Nanobody substitutions against a Rieske domain

A lysine, long and positively charged, sits among the mostly hydrophobic and uncharged residues of a loop on the target, a Rieske domain-containing protein from Actinomycetes. The binder is a nanobody of 112 residues, numbered sequentially along its chain.

Target sequence: MPWIRACAGGELEEGDAVVVPSEPPVALFHSDGEYHATADTCTHGQFSLADGFVEEAVVECALHSAKFCLRTGKALTLPATEPLRTFPVRVEDGEVYVEIDDAMIKEPVS

Starting nanobody: EVQLVESGGGLVQAGGSLRLSCVASGITISDDTLAWYRQPPGNERDWVATIHEDLTFYADSVKGRFTVSRDNAKNTLYLQMNSLEPEDTATYYCWDADNQIWGQGTLVTVSS

The predicted pose of the binder on its target:
Amino acid sequence: MPWIRACAGGELEEGDAVVVPSEPPVALFHSDGEYHATADTCTHGQFSLADGFVEEAVVECALHSAKFCLRTGKALTLPATEPLRTFPVRVEDGEVYVEIDDAMIKEPVS
Amino acid sequence: EVQLVESGGGLVQAGGSLRLSCVASGITISDDTLAWYRQPPGNERDWVATIHEDLTFYADSVKGRFTVSRDNAKNTLYLQMNSLEPEDTATYYCWDADNQIWGQGTLVTVSS
Repeated sequence: MPWIRACAGGELEEGDAVVVPSEPPVALFHSDGEYHATADTCTHGQFSLADGFVEEAVVECALHSAKFCLRTGKALTLPATEPLRTFPVRVEDGEVYVEIDDAMIKEPVS
Repeated sequence: EVQLVESGGGLVQAGGSLRLSCVASGITISDDTLAWYRQPPGNERDWVATIHEDLTFYADSVKGRFTVSRDNAKNTLYLQMNSLEPEDTATYYCWDADNQIWGQGTLVTVSS
């Protein structure tokens, strides 16, 4: 299970998110002084959760206002009913890493 | 047979308190994600609060006034409602997100 560098420590401000270049994409969130990584695609609709609203370790999908727990991936409010997949996060030597499947690594075009 | 049954609703003056209960039968709700919703007269059903594991989440309109909790031994979800306002008047429903079932509701009326 490879660890992919998502950003530098301190680069991602409270309430912000960044998309890790994986397939399918993963979002890294900074909330309540912690980092969380989940699938970037809302389970209710095809919308990037990195573009959503983040507060108190909850992300709200901007399209239909479904809320998810960033710690567990659980859908907290309708219309969403399916959880997000979560991914391990590690901070090492001032860098933030996310562990994804080998199959999720984007291959370079050559 | 699976049911969620709410109780504890009634008429209360503004500033008052009520405690709602939602008792489950035919299922165990002890590790489920559970929520309260409310439907004001003539309006859509709005989210109030969710309990997930040991975490609780609240709509902005009720933060600091309402507390969601559960008692797994009694298979019961609770909503403690303090500092009630007329805008809190609604039928309150419990929702079990894991089993995707609703209760039948309990009416809360807050008078001025």

That lysine is target Lys74. The starting nanobody lies across the target loop from Thr72 to Thr81 and reaches strand residues Val58, Lys67 and Cys69. All structures and effects on binding here are computed, reflecting a model's assessment of the interface rather than any measurement. Each round alters the current lead, the best design so far, and is compared with it.

Round 1. Problem: In the binder's CDR2, Leu55 grazes target Cys69 and Arg71, while Phe57 rests against Val58, Cys69 and Leu76. Should Leu55 to Lys with Phe57 to Ser be avoided? Solution: Yes, predicted binding drops sharply, and the pair is discarded. The model cannot place this variant reliably. Lysine may repel Arg71, and serine may leave a hydrophobic patch uncovered, but their effects cannot be separated.

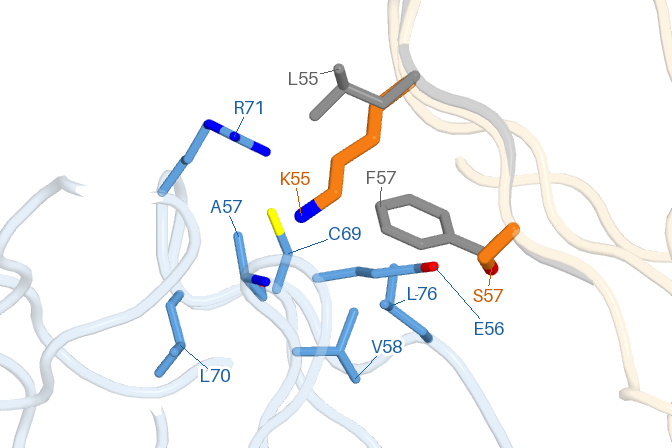
Leu55 to Lys and Phe57 to Ser, overlaid on the earlier pose near Val58, Cys69, Arg71 and Leu76, with old side chains gray, new ones orange and target residues blue. The close-ups each come from a single predicted structure, whose polar contacts are dashed; the description keeps to bonds found in a majority of the models.

Round 2. Problem: Binder Phe57 covers target Val58, Cys69 and Leu76. What is Phe57 to Tyr, on its own, likely to do to binding? Solution: Likely nothing, so the current lead stays. Tyrosine still meets Val58 and Leu76, though not Cys69, and binder Thr33 leaves Lys74. The shared aromatic ring probably preserves the packing that matters.

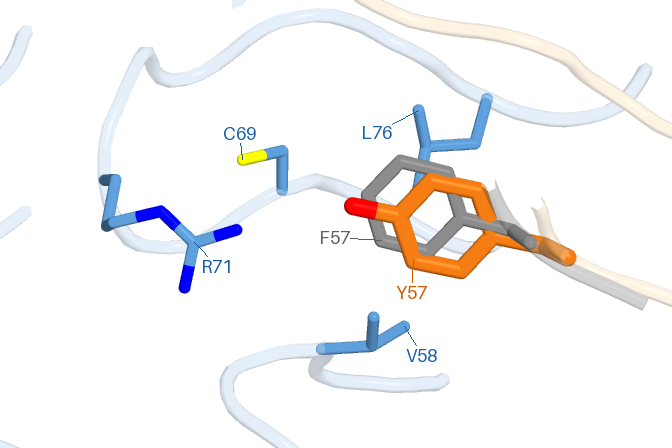
Phe57 to Tyr beside target Val58, Cys69 and Leu76.

Round 3. Problem: Binder Asp98, in CDR3, forms a salt bridge with target Lys74. Does predicted binding survive Asp98 to Gln intact? Solution: No, it weakens greatly, and aspartate stays. No dependable pose emerges. Glutamine is longer and uncharged, so it may be a poorly positioned partner for the lysine.

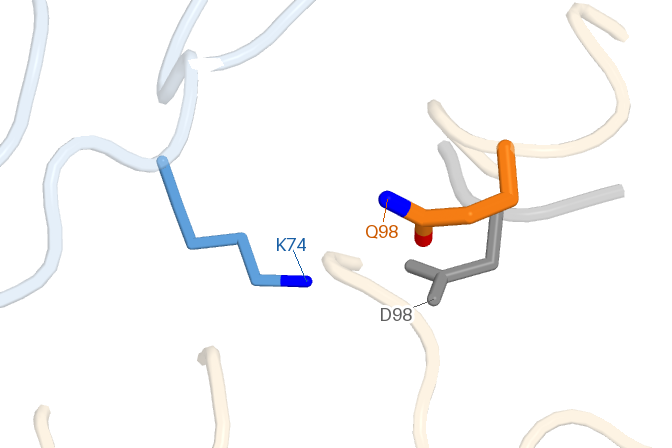
Asp98 to Gln near target Lys74.

Round 4. Problem: Binder Thr50, in CDR2, touches target Leu76 and hydrogen-bonds to its backbone, while Asp98 pairs with Lys74. Does Thr50 to Leu with Asp98 to Asn make a weaker binder in the model? Solution: No, predicted binding is about unchanged, and the current lead stays. The pose shifts: Leu50 contacts Leu76 and Thr77, and Asn98 hydrogen-bonds to Lys74. Binder Thr33 now hydrogen-bonds to Lys74 and leans on Leu76, Glu53 pairs with Arg71, and His52 lets go of Thr72. The new contacts plausibly offset the lost ones.

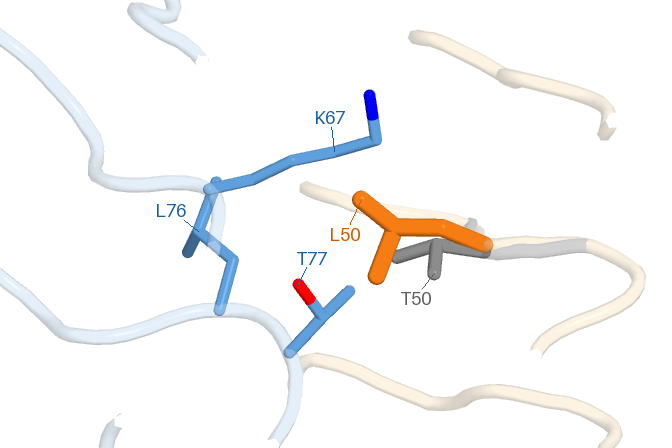
Thr50 to Leu near target Leu76 and Thr77, with the old binder overlaid on the new pose.

Round 5. Problem: Binder His52, in CDR2, nestles among target Cys69, Thr72, Lys74 and Leu76, with a hydrogen bond to Thr72. Should His52 to Trp be avoided? Solution: Yes, computed binding falls steeply, and histidine is kept. The variant's placement is uncertain. Tryptophan's double ring is probably too bulky for this niche.

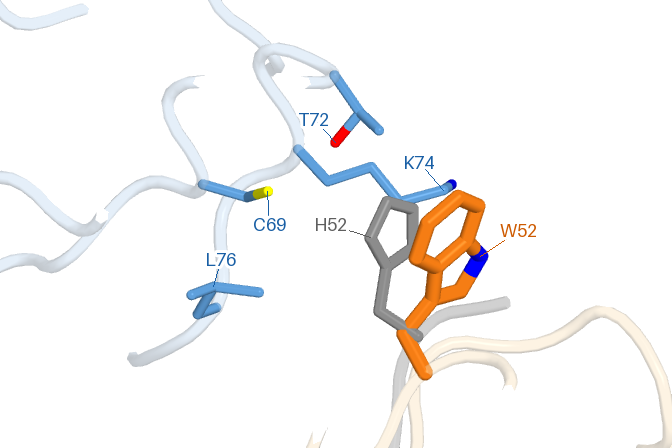
His52 to Trp among target Cys69, Thr72, Lys74 and Leu76.

Round 6. Problem: Binder His52 fills the space between target Cys69, Thr72, Lys74 and Leu76. What is His52 to Gly likely to do to binding? Solution: Likely diminish it greatly, so it is not adopted. The model finds no convincing arrangement. Having no side chain, glycine presumably leaves the niche empty and may loosen CDR2.

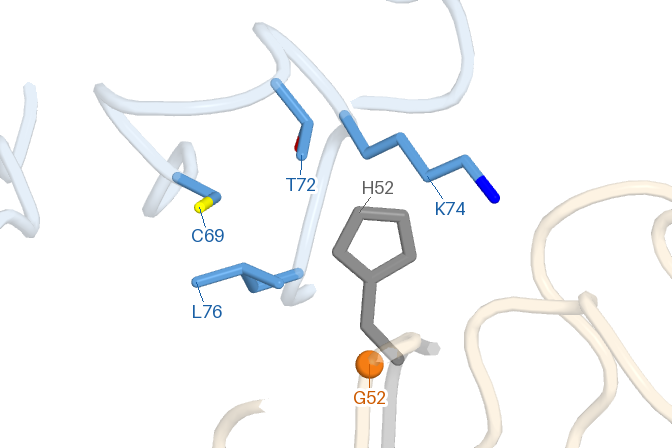
His52 to Gly beside target Cys69, Thr72, Lys74 and Leu76.

Round 7. Problem: Binder His52 hydrogen-bonds to target Thr72 and lies against Lys74. Does modelled binding survive His52 to Asp intact? Solution: Yes, essentially intact, though the current lead is not displaced. Asp52 contacts only Lys74, forming a salt bridge, while binder Thr33 and Asp98 lose their hold on that lysine. The charge pairing appears to move from one aspartate to another without net gain.

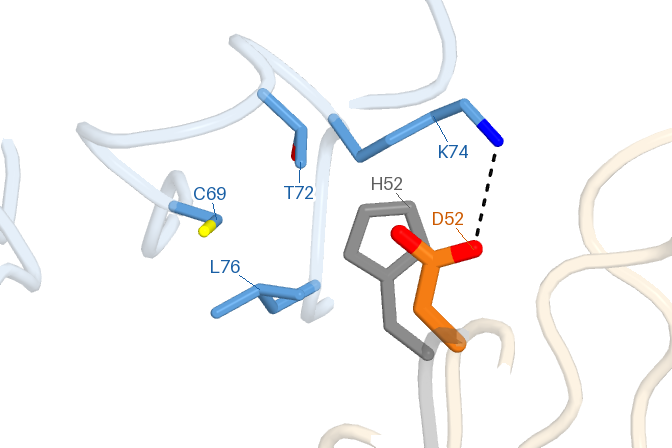
His52 to Asp with target Lys74 and neighbouring Cys69, Thr72 and Leu76.

Round 8. Problem: Binder His52 offers both packing around target Cys69 and a hydrogen bond to Thr72. Is His52 to Leu expected to make a weaker binder? Solution: No, predicted binding is much the same, and histidine remains. Leucine touches Cys69, Thr72 and Lys74, without the hydrogen bond or the Leu76 contact. Binder Thr33 also leaves Lys74, and Gln100 leaves Thr81. A medium-sized side chain seems to matter more here than the hydrogen bond.

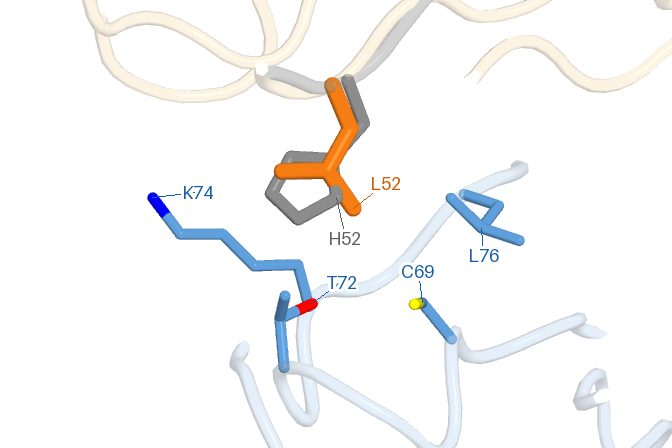
His52 to Leu among target Cys69, Thr72, Lys74 and Leu76.

Round 9. Problem: Binder Thr50 hydrogen-bonds to the backbone of target Leu76, and Asp98 pairs with Lys74. Should Thr50 to Lys with Asp98 to Ser be avoided? Solution: Yes, predicted binding drops a long way, and neither is kept. No trustworthy pose results. The pair adds positive charge near target Lys67 and removes a partner for Lys74, and either could be responsible.

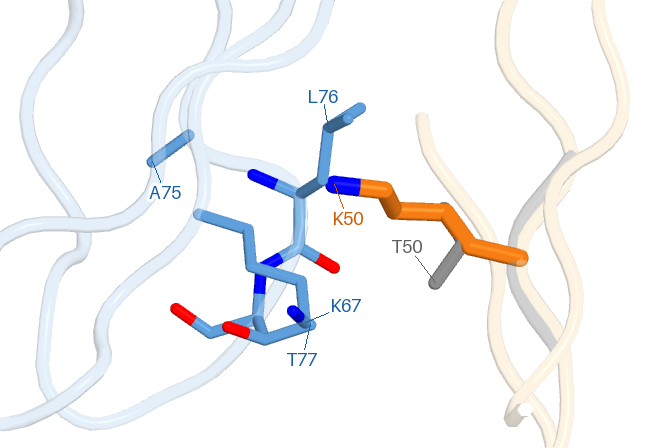
Thr50 to Lys near target Lys67, Leu76 and Thr77, with the variant overlaid on the earlier pose.

Round 10. Problem: Binder Leu55 makes only glancing contact with target Cys69 and Arg71. What is Leu55 to Asp likely to do to binding? Solution: Likely enhance it, and this variant becomes the current lead. Asp55 forms a salt bridge with Arg71, as does binder Glu53, while framework Lys63 loses its bridge to target Glu56. An acid probably suits the arginine better than a hydrophobic side chain that hardly reaches it.

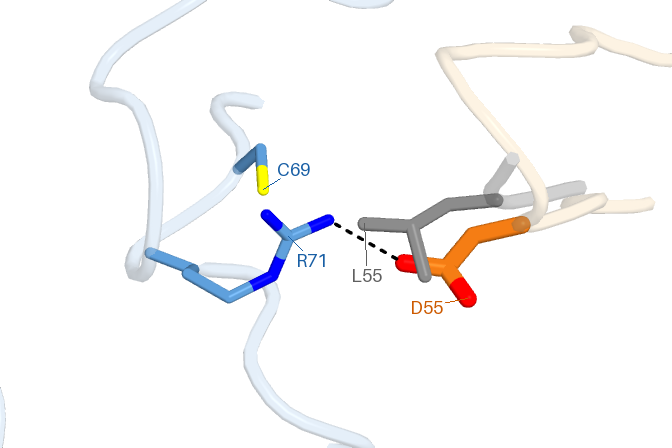
Leu55 to Asp near target Cys69 and Arg71.

Round 11. Problem: In the current lead, binder His52 still contacts target Cys69, Thr72, Lys74 and Leu76. Does predicted binding survive His52 to Tyr intact? Solution: No, it weakens severely, and tyrosine is rejected. Tyr52 reaches only Lys74. Binder Phe57 picks up Cys69, but the Glu53 bridge to Arg71 disappears, along with Thr33's contact with Lys74 and Gln100's with Thr81. Like tryptophan, tyrosine seems too large for the niche.

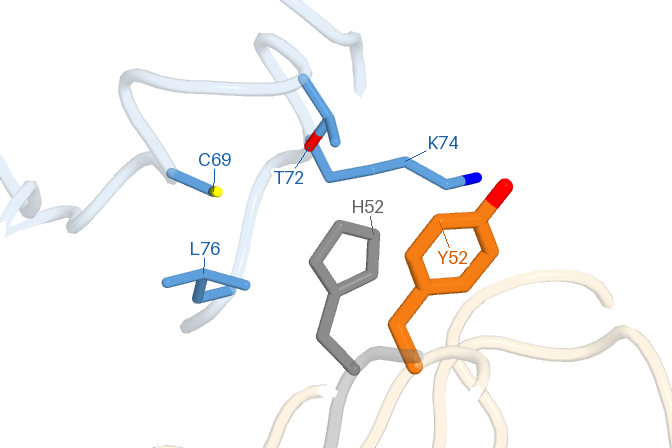
His52 to Tyr beside target Cys69, Thr72, Lys74 and Leu76.

Round 12. Problem: Binder Trp95, in CDR3, presses against target Leu78. Does Trp95 to Thr make a weaker binder in the model? Solution: Yes, a much weaker one by prediction, so tryptophan stays. Thr95 keeps no consistent contact with the target, and binder Gln100 slips off Thr81. Threonine is probably too small to replace the broad ring against the leucine.

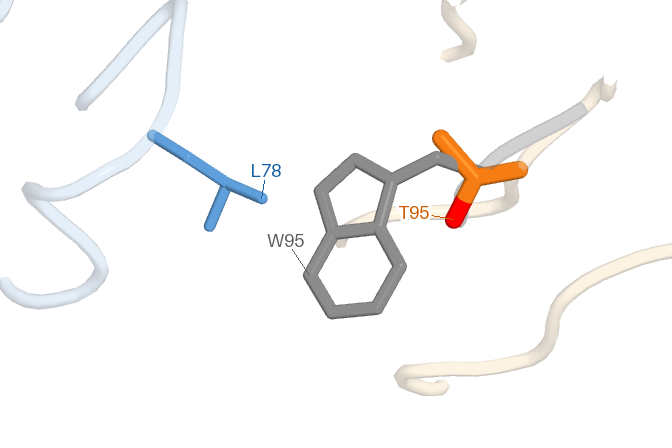
Trp95 to Thr near target Leu78.

Round 13. Problem: Binder Asp98 balances the charge of target Lys74. Should Asp98 to Leu be avoided? Solution: Yes, expected binding drops heavily, and aspartate is retained. The model cannot settle on a pose. Leucine offers neither charge nor hydrogen bonding. Together with the glutamine and asparagine variants, this suggests that Lys74 favors a polar partner of suitable reach.

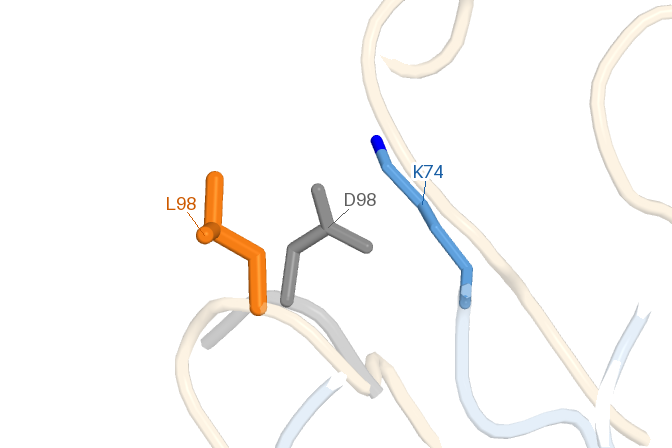
Asp98 to Leu near target Lys74.

Round 14. Problem: Binder Thr50 touches target Leu76 and bonds to its backbone, while Glu53, also in CDR2, pairs with Arg71. What is Thr50 to Ala with Glu53 to Tyr likely to do to binding? Solution: Likely diminish it substantially, so both are dropped. The complex cannot be modelled with confidence. Alanine lacks the hydroxyl and tyrosine lacks the charge, but this round cannot show which loss matters.

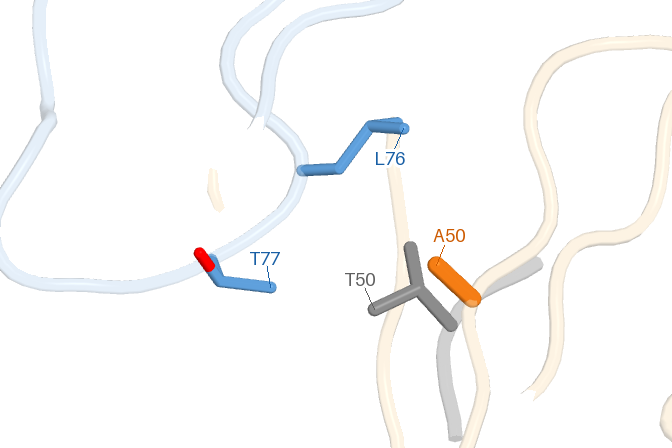
Thr50 to Ala near target Leu76 and Thr77.

Round 15. Problem: Binder Ala97, in CDR3, just brushes target Lys74. Does computed binding survive Ala97 to Arg intact? Solution: No, it weakens greatly, and the current lead stands. No reliable placement is found. Arginine may bring unwelcome positive charge close to Lys74 and compete for neighbouring binder Asp98.

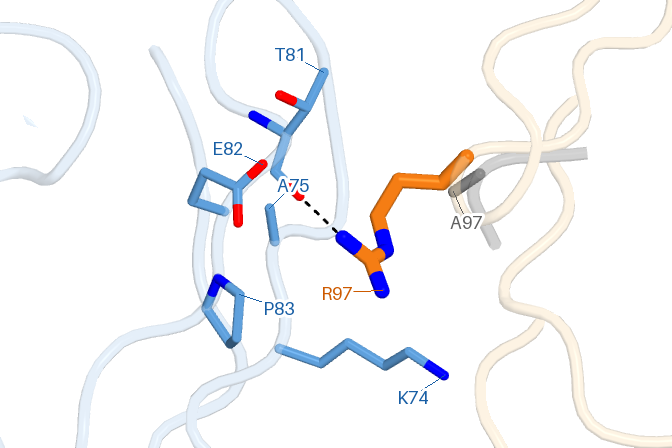
Ala97 to Arg near target Lys74, Ala75, Thr81 and Glu82.

Round 16. Problem: The methyl group of binder Ala97 scarcely reaches target Lys74. Is Ala97 to Phe expected to make a weaker binder? Solution: No, a stronger one is predicted, and it becomes the current lead. Phe97 lies along Ala75, Leu76, Thr77 and Leu78. Its uncharged ring apparently covers a largely hydrophobic stretch that alanine leaves open.

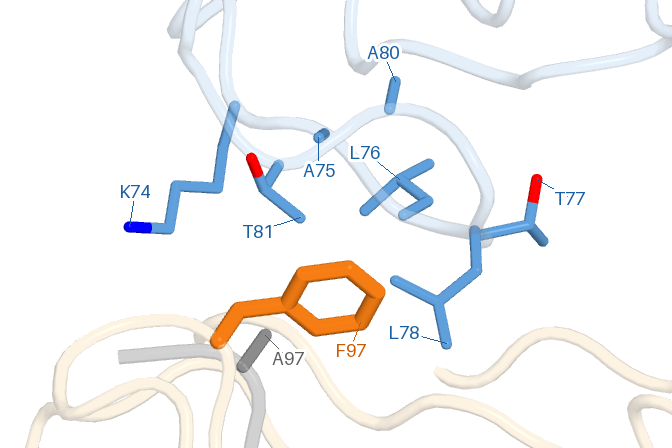
Ala97 to Phe along target Ala75, Leu76, Thr77 and Leu78.

Round 17. Problem: Binder Phe57 now rests on target Val58 and Leu76, and Gln100, in CDR3, skims Thr81 and Glu82. Should Phe57 to Tyr with Gln100 to Leu be avoided? Solution: No, the pair boosts predicted binding, and both enter the current lead. Tyr57 keeps the same partners, while Leu100 settles against Thr81, perhaps favoring its methyl group. The neutral result of round 2 hints that leucine contributes, but that round used an earlier design, so the credit remains with the pair.

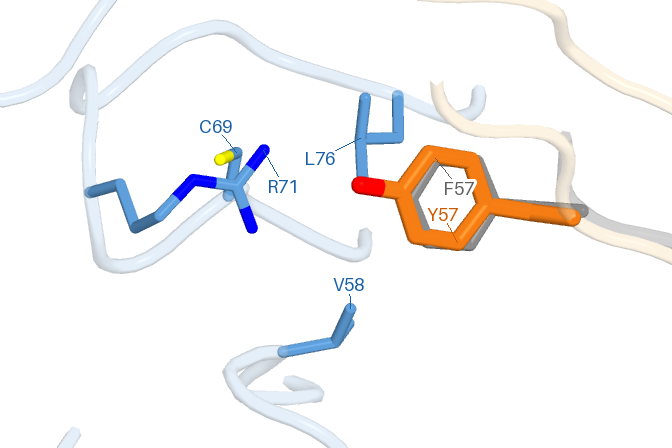
Phe57 to Tyr beside target Val58 and Leu76.

Round 18. Problem: Binder Asp55 pairs with target Arg71, and Phe97 covers Ala75 through Leu78. What is Asp55 to Val with Phe97 to Arg likely to do to binding? Solution: Likely diminish it sharply, so neither is carried forward. The pose is left unresolved. Valine cannot form the salt bridge, and arginine at 97 fares poorly in round 15 too, so both may contribute.

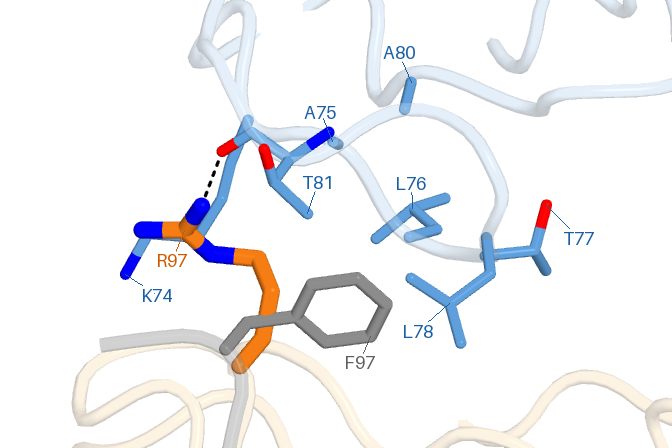
Phe97 to Arg near target Lys74 and the stretch from Ala75 to Leu78.

The best design overall comes from round 17 and carries Leu55 to Asp, Phe57 to Tyr, Ala97 to Phe and Gln100 to Leu. It is predicted to bind far better than the starting nanobody, although the model is only moderately confident of its interface.

Final nanobody: EVQLVESGGGLVQAGGSLRLSCVASGITISDDTLAWYRQPPGNERDWVATIHEDDTYYADSVKGRFTVSRDNAKNTLYLQMNSLEPEDTATYYCWDFDNLIWGQGTLVTVSS

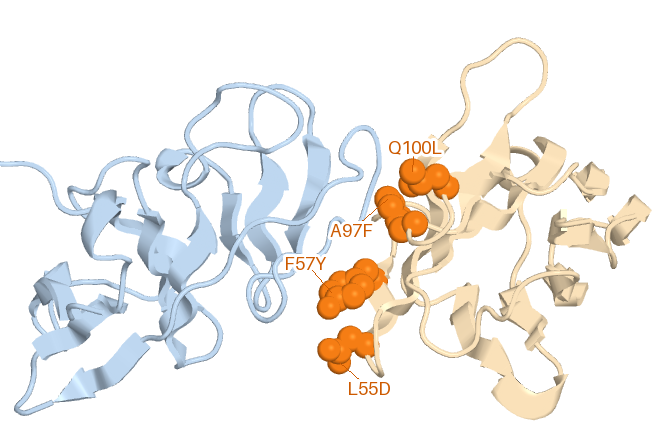
The whole final complex, with the target pale blue, the binder pale orange and side chains that differ from the start as orange spheres.

For this target, the predictions favor hydrophobic cover over the loop from Ala75 to Leu78. Binder Trp95 and Phe97 supply it, alongside framework Tyr37, Trp47 and Trp102, which these rounds leave untested. Tyr37 and Thr50 also hydrogen-bond to the loop's backbone, though leucine at 50 is tolerated together with Asn98. On either side, the favored design has an aromatic ring at binder position 57 against target Val58 and Leu76, and leucine at 100 against Thr81.

The predictions also favor acids facing the target's positive charges: binder Asp55 and Glu53 at Arg71, and Asp98 at Lys74. Binder position 52 suits a medium-sized side chain such as histidine, leucine or aspartate. They argue against glycine or large aromatics at 52, a small replacement for Trp95, glutamine or leucine at 98, and arginine at 97. Lysine at 50 or 55 is also suspect, although each appears only alongside another substitution.